# Shaping a nanobody against a winged helix-turn-helix protein

The target is a winged helix-turn-helix domain-containing protein from unclassified Candidatus Omnitrophota, and the sequence used here may be a single domain of it.

Target sequence: MITEIGIVAGEIWQFLDGKKTVTTDELTKELKRPRELVMMSLGWLAREGHITLWISGSDYSAVLNRK

Starting nanobody (VHH): QVQLVESGGGLVQAGGSLRLSCAASGRTDSILSMGWFRQAQGKEREFVATIRLFSGGTYYTNSVKGRFTISRDDATNTVYLQMNSLKPEDTAIYYCAANGPFNFKRPDRPEGYNYWGQGTQVTVSS

The predicted pose of the binder on its target:
């Protein structure tokens, strides 16, 4: 589980690079990973300060934090 | 763990071409990006190129854009650096590097990579 979270976190990070805001629905669709793993990985990224994550309507949105 | 083995280095005349290979073994399903750095005598290790294995995105340092191409073979977990129009300034030890899970530092810095090869010498003569 921890390794899978780290792999999916890296895929999210790569997907967000060069983009503005992305929703969790977009991430789940594009990564083709279980939504639960995507959400765990987003949580880890947010807690570590790599992304900003917020509720936007009925979904979550994410963006890479500036370096 | 991940092991990286470079090959393809050697001596080549200016204007020539060389292709470096980096074969990854071990827990290769955890590798997220692979890249090349180089270190000339008396200089710091510098970024050359990287490829993100999920997105396919490639990045190059300015001095090699248009001359070097990084590519990968998914089937063999091997990354290549095709080096064309070589110059004496390209002379260096070339290191393969790989980034794994949970390391999200800049891809153009050595700190962005968890695993390193031993290096292969490239010498470009006039």
């Amino acid at each position: 589980m921890i390794t899978e979270i780290g792999i999916v976190a890296g895929e999210i990070w790569q997907f967000l690079d060069g983009k503005k805001t992305v929703t969790t629905d977009e991430l789940t669709k594009e990564l083709k990973r279980p939504r639960e793993l995507v959400m765990m990985s987003l949580g880890w990224l947010a807690r570590e300060g790599h992304i900003t994550l917020w509720i936007s309507g009925s979904d979550y949105s994410a963006v890479l934090n500036r370096k | 763990q991940v092991q990286l083995v470079e090959s393809g280095g050697g001596l080549v005349q200016a204007g020539g071409s060389l292709r470096l290979s980096c074969a990854a073994s071990g827990r290769t399903d955890s590798i997220l990006s692979m890249g090349w750095f180089r270190q000339a005598q008396g200089k710091e290790r510098e970024f050359v190129a990287t490829i993100r294995l999920f997105s396919g995105g490639t990045y190059y340092t300015n001095s090699v854009k248009g001359r070097f191409t990084i590519s990968r073979d998914d089937a063999t977990n091997t990354v290549y650096l095709q080096m064309n129009s070589l110059k004496p300034e390209d002379t260096a030890i070339y290191y393969c590097a790989a980034n794994g899970p949970f390391n999200f530092k800049r891809p153009d810095r050595p700190e962005g990579y968890n695993y390193w090869g031993q290096g292969t010498q490239v010498t470009v003569s006039s």

The site is mostly helical. It takes in the target's stretch from Thr3 to Phe15, plus Leu31, Trp44, Leu45 and Glu48, and the loop residues Asp17, His50 and Lys67. Numbering runs sequentially along each chain, without an antibody scheme.

All structures and effects here come from comparing computer predictions, and none is measured. Each variant is built on the best design so far, called the parent, and judged against it.

## CDR3 and the surface around the target's Trp44

What does L53N+F104T do? The binder's Leu53 only grazes the target's Gln14, while Phe104 lies against Ala9, Gly10, Trp13, Trp44, Leu45 and His50. The pair is expected to hurt, and no reliable pose emerges. Two hydrophobic side chains turn polar together, so either could be responsible.

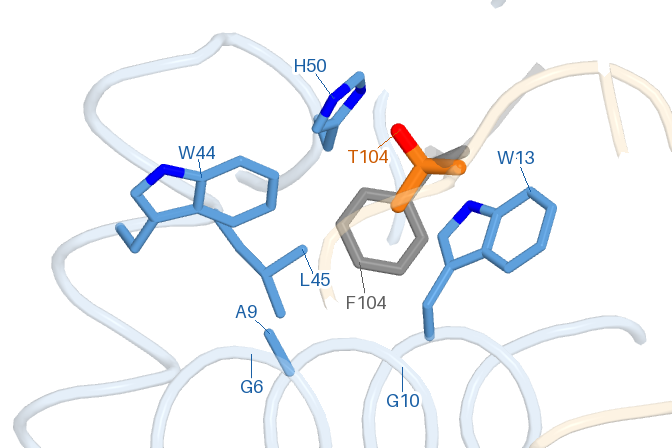
F104T near the target's Trp13, Trp44 and His50, with the old side chain gray, the new one orange and target residues blue. These views use one predicted model apiece and draw its polar contacts as dashes; the description keeps to bonds found in a majority of the models.

How does S33N+P101T fare? The binder's Ser33 has no stable partner, and Pro101 rests on the target's Gly6. Predicted affinity is lower, and the placement of the nanobody becomes uncertain. Proline may help by stiffening CDR3, though the swap in CDR1 could matter as much.

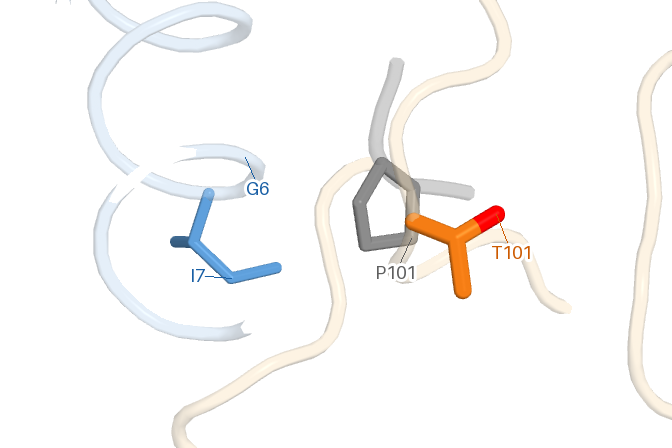
P101T beside the target's Gly6 and Ile7.

What about L53F+F104G, which enlarges the binder residue grazing the target's Gln14 and removes the ring lying against Trp13, Trp44 and Leu45? This variant is predicted to bind better and becomes the parent. Phe53 still only grazes Gln14, and Gly104 just reaches the target's His50. The binder's Phe102, however, leaves Ile2 and Ile5, meets Ala9 and forms a backbone-to-backbone hydrogen bond with Gly6. It appears to take over the vacated surface.

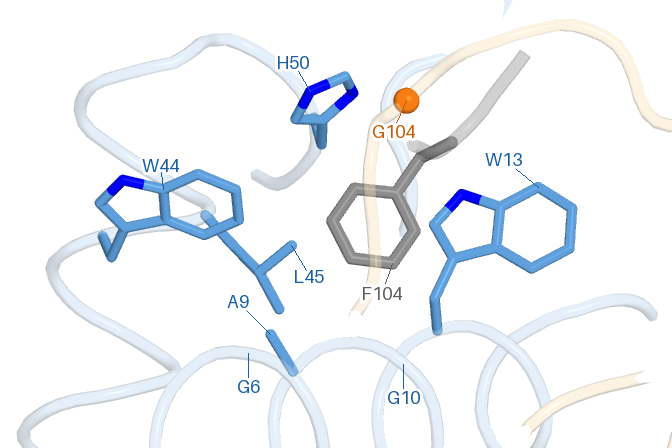
F104G with the target's Ala9, Trp13, Trp44, Leu45 and His50.

What happens when G104F returns a ring to the binder position that now just reaches the target's His50? Predicted affinity is about the same, and the parent keeps Gly104. Phe104 regains its old contacts while Phe102 shifts back toward the target's Ile2 and Ile5, so either ring seems able to cover this surface. This variant differs from the start only by L53F, which points to that swap as the source of the earlier gain.

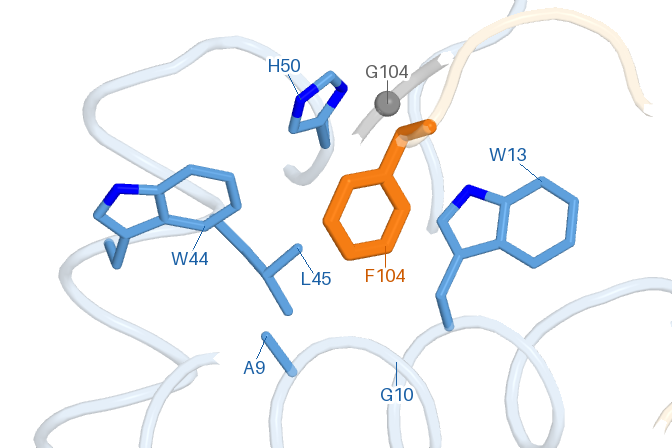
G104F among the target's Gly10, Trp13, Trp44 and Leu45.

## CDR2 and CDR3 along the helix bearing the target's Gln14

What comes of F53S+F54R? The binder's Phe53 brushes the target's Gln14, whereas Phe54 sits against Glu11, Gln14, Phe15 and Leu31 and hydrogen-bonds to Gln14 through its backbone. The result is a large predicted loss, with no dependable pose. Arginine might in principle pair with Glu11, but losing one or both rings probably outweighs any such attraction.

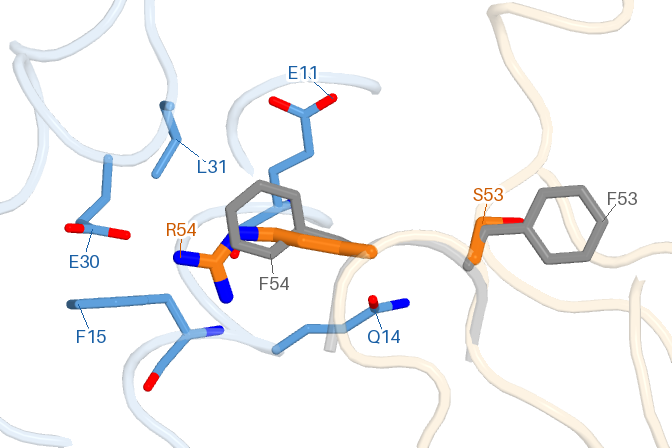
F53S+F54R overlaid on the parent's pose, near the target's Glu11, Gln14, Phe15 and Leu31.

How does F53L+F54K do at the same two binder positions, next to the target's Gln14 and Leu31? It underperforms badly in silico and cannot be placed with confidence. Leu53 is compatible with a defined pose in the starting design, so suspicion falls more on Lys54, whose charged tip may suit the target's Phe15 and Leu31 poorly.

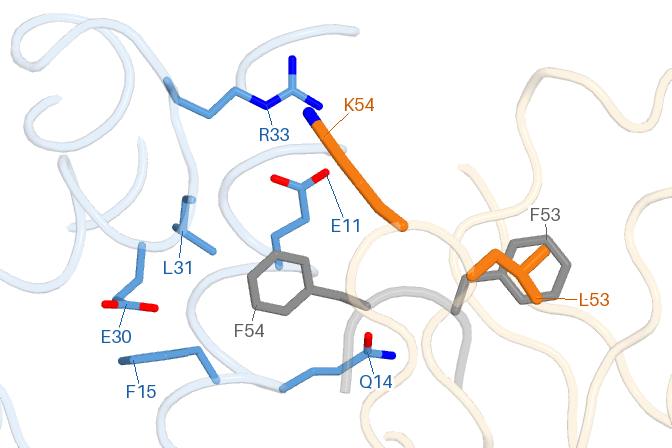
F53L+F54K with the target's Glu11, Gln14, Phe15, Leu31 and Arg33.

And L32P+F54L? The binder's Leu32 covers the target's Gly10, Phe54 reaches Phe15 and Leu31, and both offer backbone hydrogen bonds to Gln14. Predicted affinity is far lower, and the pose is unresolved. Proline restricts the backbone and lacks an amide hydrogen, while leucine lacks a flat aromatic face. Either change could disturb the fit around Gln14.

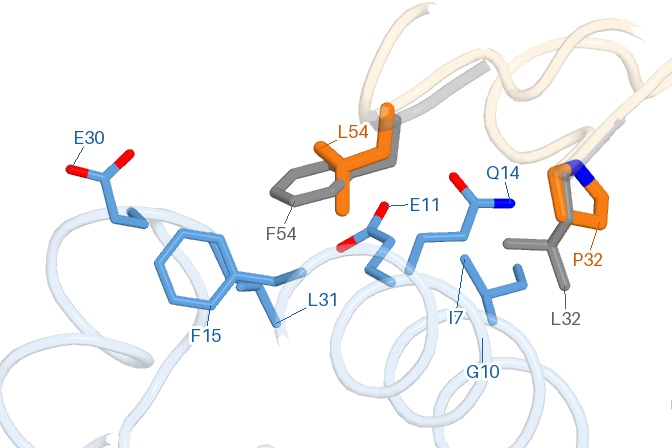
L32P+F54L overlaid on the parent's pose, near the target's Gly10, Gln14 and Leu31.

What does F102L do alone? The binder's Phe102 now spans the target's Ala9, Gly10, Trp13, Trp44, Leu45 and His50, with its backbone bonded to Gly6. The swap is expected to hurt greatly, and it leaves no trustworthy pose. Hydrophobic character alone seems insufficient here: with glycine at binder position 104, this surface probably depends on the broad ring of Phe102.

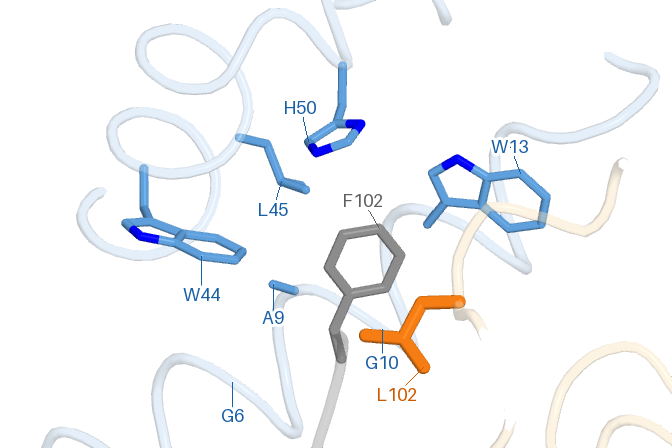
F102L overlaid on the parent's pose, among the target's Ala9, Trp13, Trp44 and Leu45.

Where does R52L+F54Q lead? The binder's Arg52 lies along the target's Trp13 and Gln14 and forms a salt bridge with Asp17, while Phe54 covers the patch around Leu31. The variant is predicted to bind much worse, with no settled pose. It gives up both a charge pair and an aromatic ring, and their costs cannot be separated.

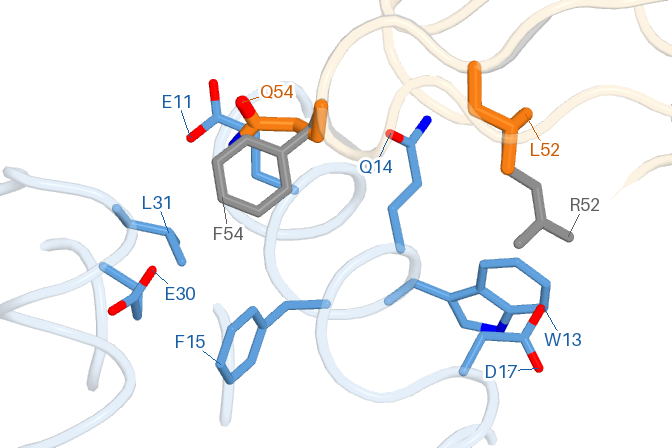
R52L+F54Q overlaid on the parent's pose, near the target's Trp13, Gln14, Asp17 and Leu31.

What follows from F54Y+S55G? Both binder residues touch the target's Gln14 and hydrogen-bond to it through the backbone. The predicted loss is large, and the complex has no reliable arrangement. The added hydroxyl may fit poorly near the target's Leu31, or glycine may loosen the turn that presents those hydrogen bonds.

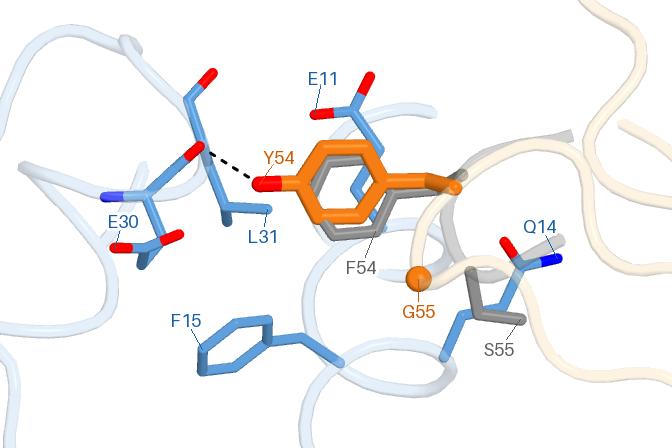
F54Y+S55G beside the target's Glu11, Gln14, Phe15 and Leu31.

## The rim near the target's Ile7 and Gln14

How does S30I play out in CDR1, where the binder's serine rests on the target's Ile7? It is expected to help and is carried forward. Ile30 makes only light contact with the target's Thr3 and Ile7. Farther away, the binder's Phe102 trades Gly10 and Trp13 for Gly6 and Glu48, the Gly104 backbone gains a hydrogen bond to His50, and Phe54 leaves Phe15. The benefit may come from a small resettling of the whole interface.

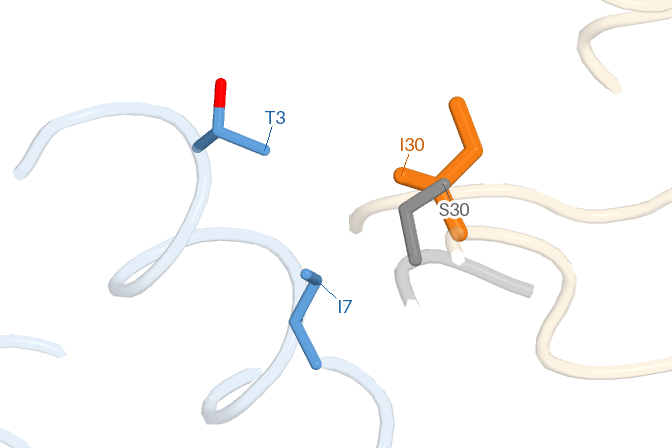
S30I next to the target's Thr3 and Ile7.

What is the effect of F53I, at a binder residue that only brushes the target's Gln14? Predicted affinity falls sharply. Ile53 brushes Gln14 too, while the binder's Pro101 loses Ile7 and Phe102 slips back toward Gly10 and Trp13. The local contacts do not explain the loss. Perhaps the ring supports the shape of CDR2 in a way that a branched aliphatic side chain cannot.

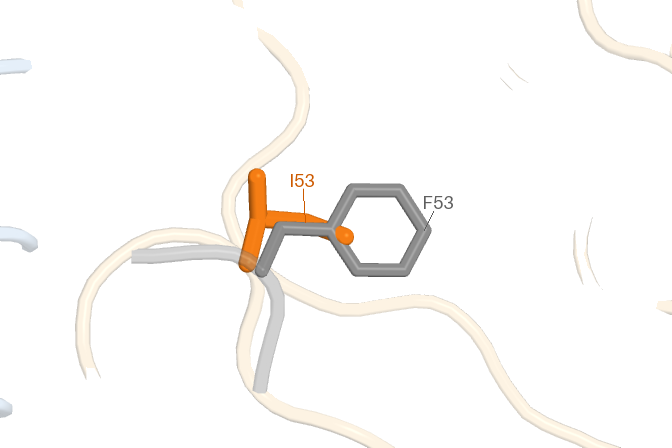
F53I, with no target residue close enough to be drawn.

## Around the target's Trp13 and His50

What does P101F+D108E bring? The binder's Pro101 sits on the target's Gly6 and Ile7, and Asp108 leans on Trp13. It brings a large predicted loss. Phe101 meets the target's Thr3 and Ile7, Glu108 has no lasting contact, and the hydrogen bond from Gly104 to His50 disappears. One or both of the larger side chains may displace CDR3.

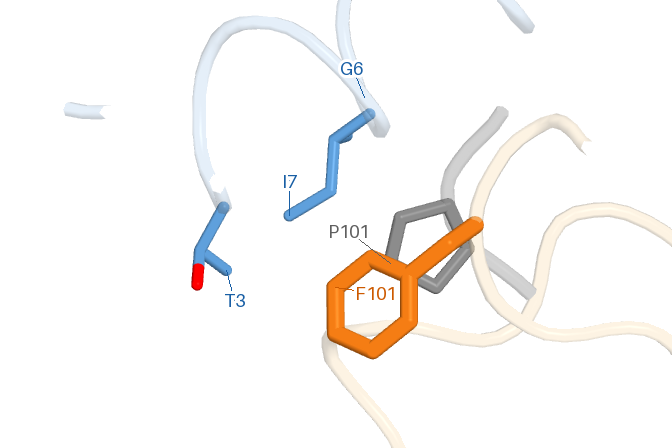
P101F with the target's Thr3, Gly6 and Ile7.

How about K105F+D108M, where the binder's Lys105 skims the target's His50 and Asp108 touches Trp13? This variant strongly underperforms in silico and yields no convincing pose. Replacing two charged residues with hydrophobic ones may change how CDR3 folds, but neither swap is tested alone.

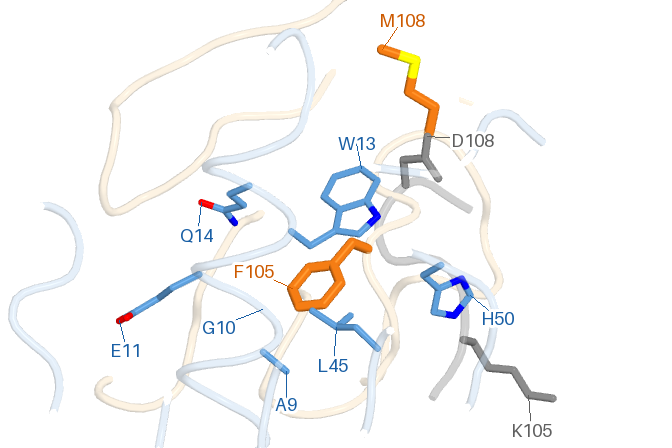
K105F+D108M overlaid on the parent's pose, near the target's Trp13, Leu45 and His50.

What happens with R52Y+G104F? The binder's Arg52 touches the target's Trp13 and Gln14 and pairs with Asp17, and the Gly104 backbone bonds to His50. The combination is predicted to bind worse. Tyr52 keeps Trp13 and Gln14 but loses Asp17, and Phe104 reclaims the surface around Trp44. Since G104F is neutral on an earlier parent, the missing salt bridge is the likelier cause.

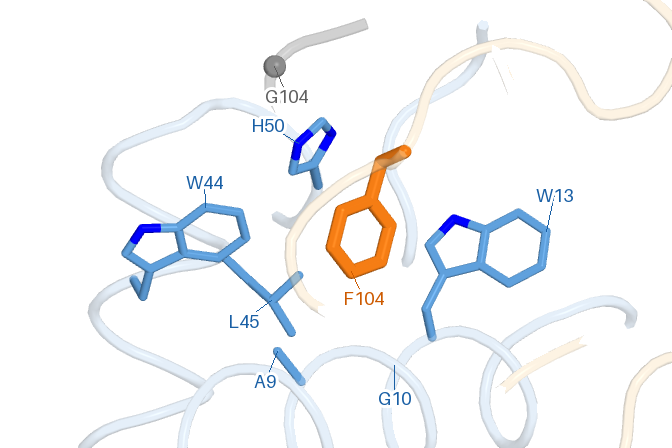
G104F near the target's Trp13, Trp44 and His50, with the parent overlaid on the variant's pose.

What does D108N do, keeping the size but removing the charge of the binder residue against the target's Trp13? It is expected to hurt. Asn108 holds no steady contact, the binder's Pro101 loses Ile7, and Phe102 loses Glu48. Glutamate also fails to keep the Trp13 contact, so aspartate's short reach and charge may together help position the loop.

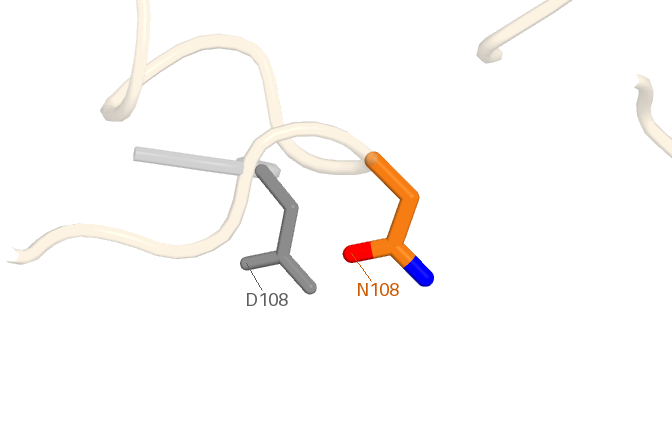
D108N with the parent overlaid on the variant's pose and no target residue near enough to draw.

## The CDR2 turn and the outskirts of the interface

How does S55A+R109A fare? The binder's Ser55 touches the target's Gln14 and bonds to it through the backbone, and Arg109 just reaches Lys67. The pair gives a predicted gain and becomes the parent. Ala55 keeps both interactions, which need no hydroxyl. Ala109 has no stable partner, and the binder's Arg106 now meets Lys67. Removing a positive charge near that lysine may help, or alanine may suit the CDR2 turn; neither swap can be credited alone.

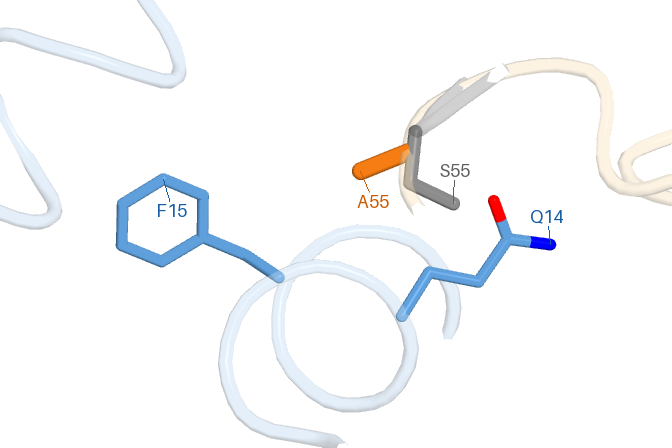
S55A beside the target's Gln14 and Phe15.

What comes of D29W+G112S, at two binder positions without lasting target contacts? Predicted affinity is much lower, and no reliable pose is found. Direct contacts offer no explanation, so an effect on loop shape is plausible.

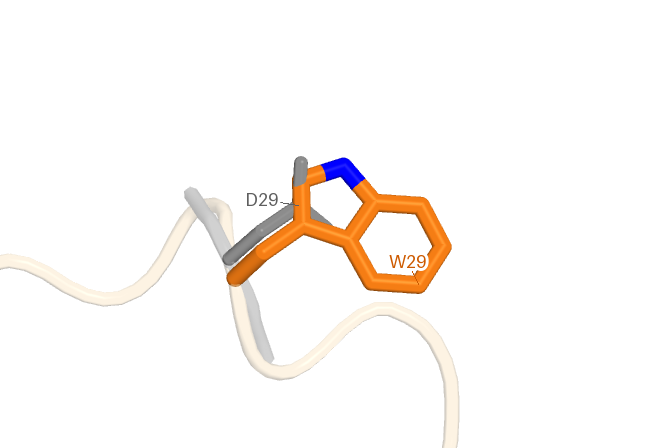
D29W overlaid on the parent's pose, with no target residue in drawing range.

What does D29W do by itself, given that the binder's Asp29 has no steady partner? It makes little predicted difference, and the parent stays. Trp29 finds no partner either. This implicates G112S, alone or in combination, in the preceding loss, perhaps because CDR3 needs a backbone bend that glycine makes easily.

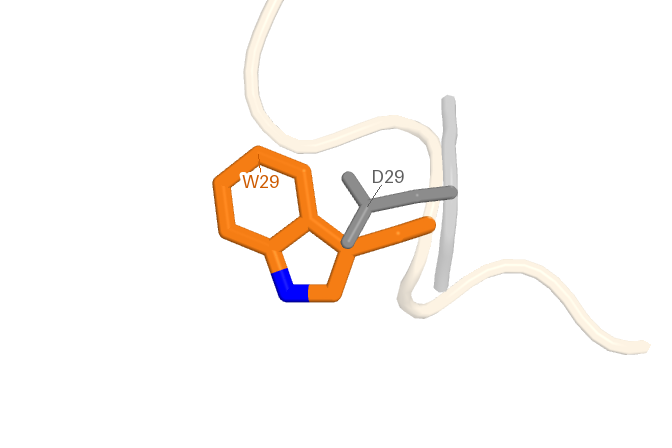
D29W, with no target residue close enough to be shown.

## The interface as a whole

The best design carries S30I+L53F+S55A+F104G+R109A. It is predicted to bind far better than the start, although confidence in its modelled interface is only moderate.

Its sequence: QVQLVESGGGLVQAGGSLRLSCAASGRTDIILSMGWFRQAQGKEREFVATIRFFAGGTYYTNSVKGRFTISRDDATNTVYLQMNSLKPEDTAIYYCAANGPFNGKRPDAPEGYNYWGQGTQVTVSS

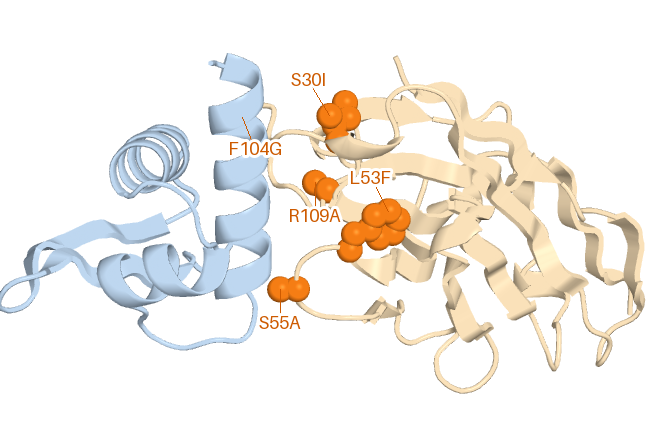
The whole final complex, with the target pale blue, the binder pale orange and side chains that differ from the start as orange spheres.

The predictions favor an aromatic ring on the target's Ala9, Trp44, Leu45 and His50. The binder's Phe102 supplies it, and a second ring at position 104 adds no evident benefit. They also favor backbone hydrogen bonds to the target's Gln14 from binder positions 32, 54 and 55, with phenylalanine at 54 reaching the target's Leu31 and alanine sufficing at 55. Arginine at binder position 52 provides the charge partner for the target's Asp17.

Around this core, the preferred binder has Ile30, Phe53 and Asp108, whose predicted importance exceeds what their modest contacts suggest. The swaps to avoid most clearly are those making binder position 53 or 102 aliphatic, or neutralizing Asp108. Replacing Arg52, Phe54, Pro101 or Gly112 also looks unfavorable, though that evidence comes from paired swaps.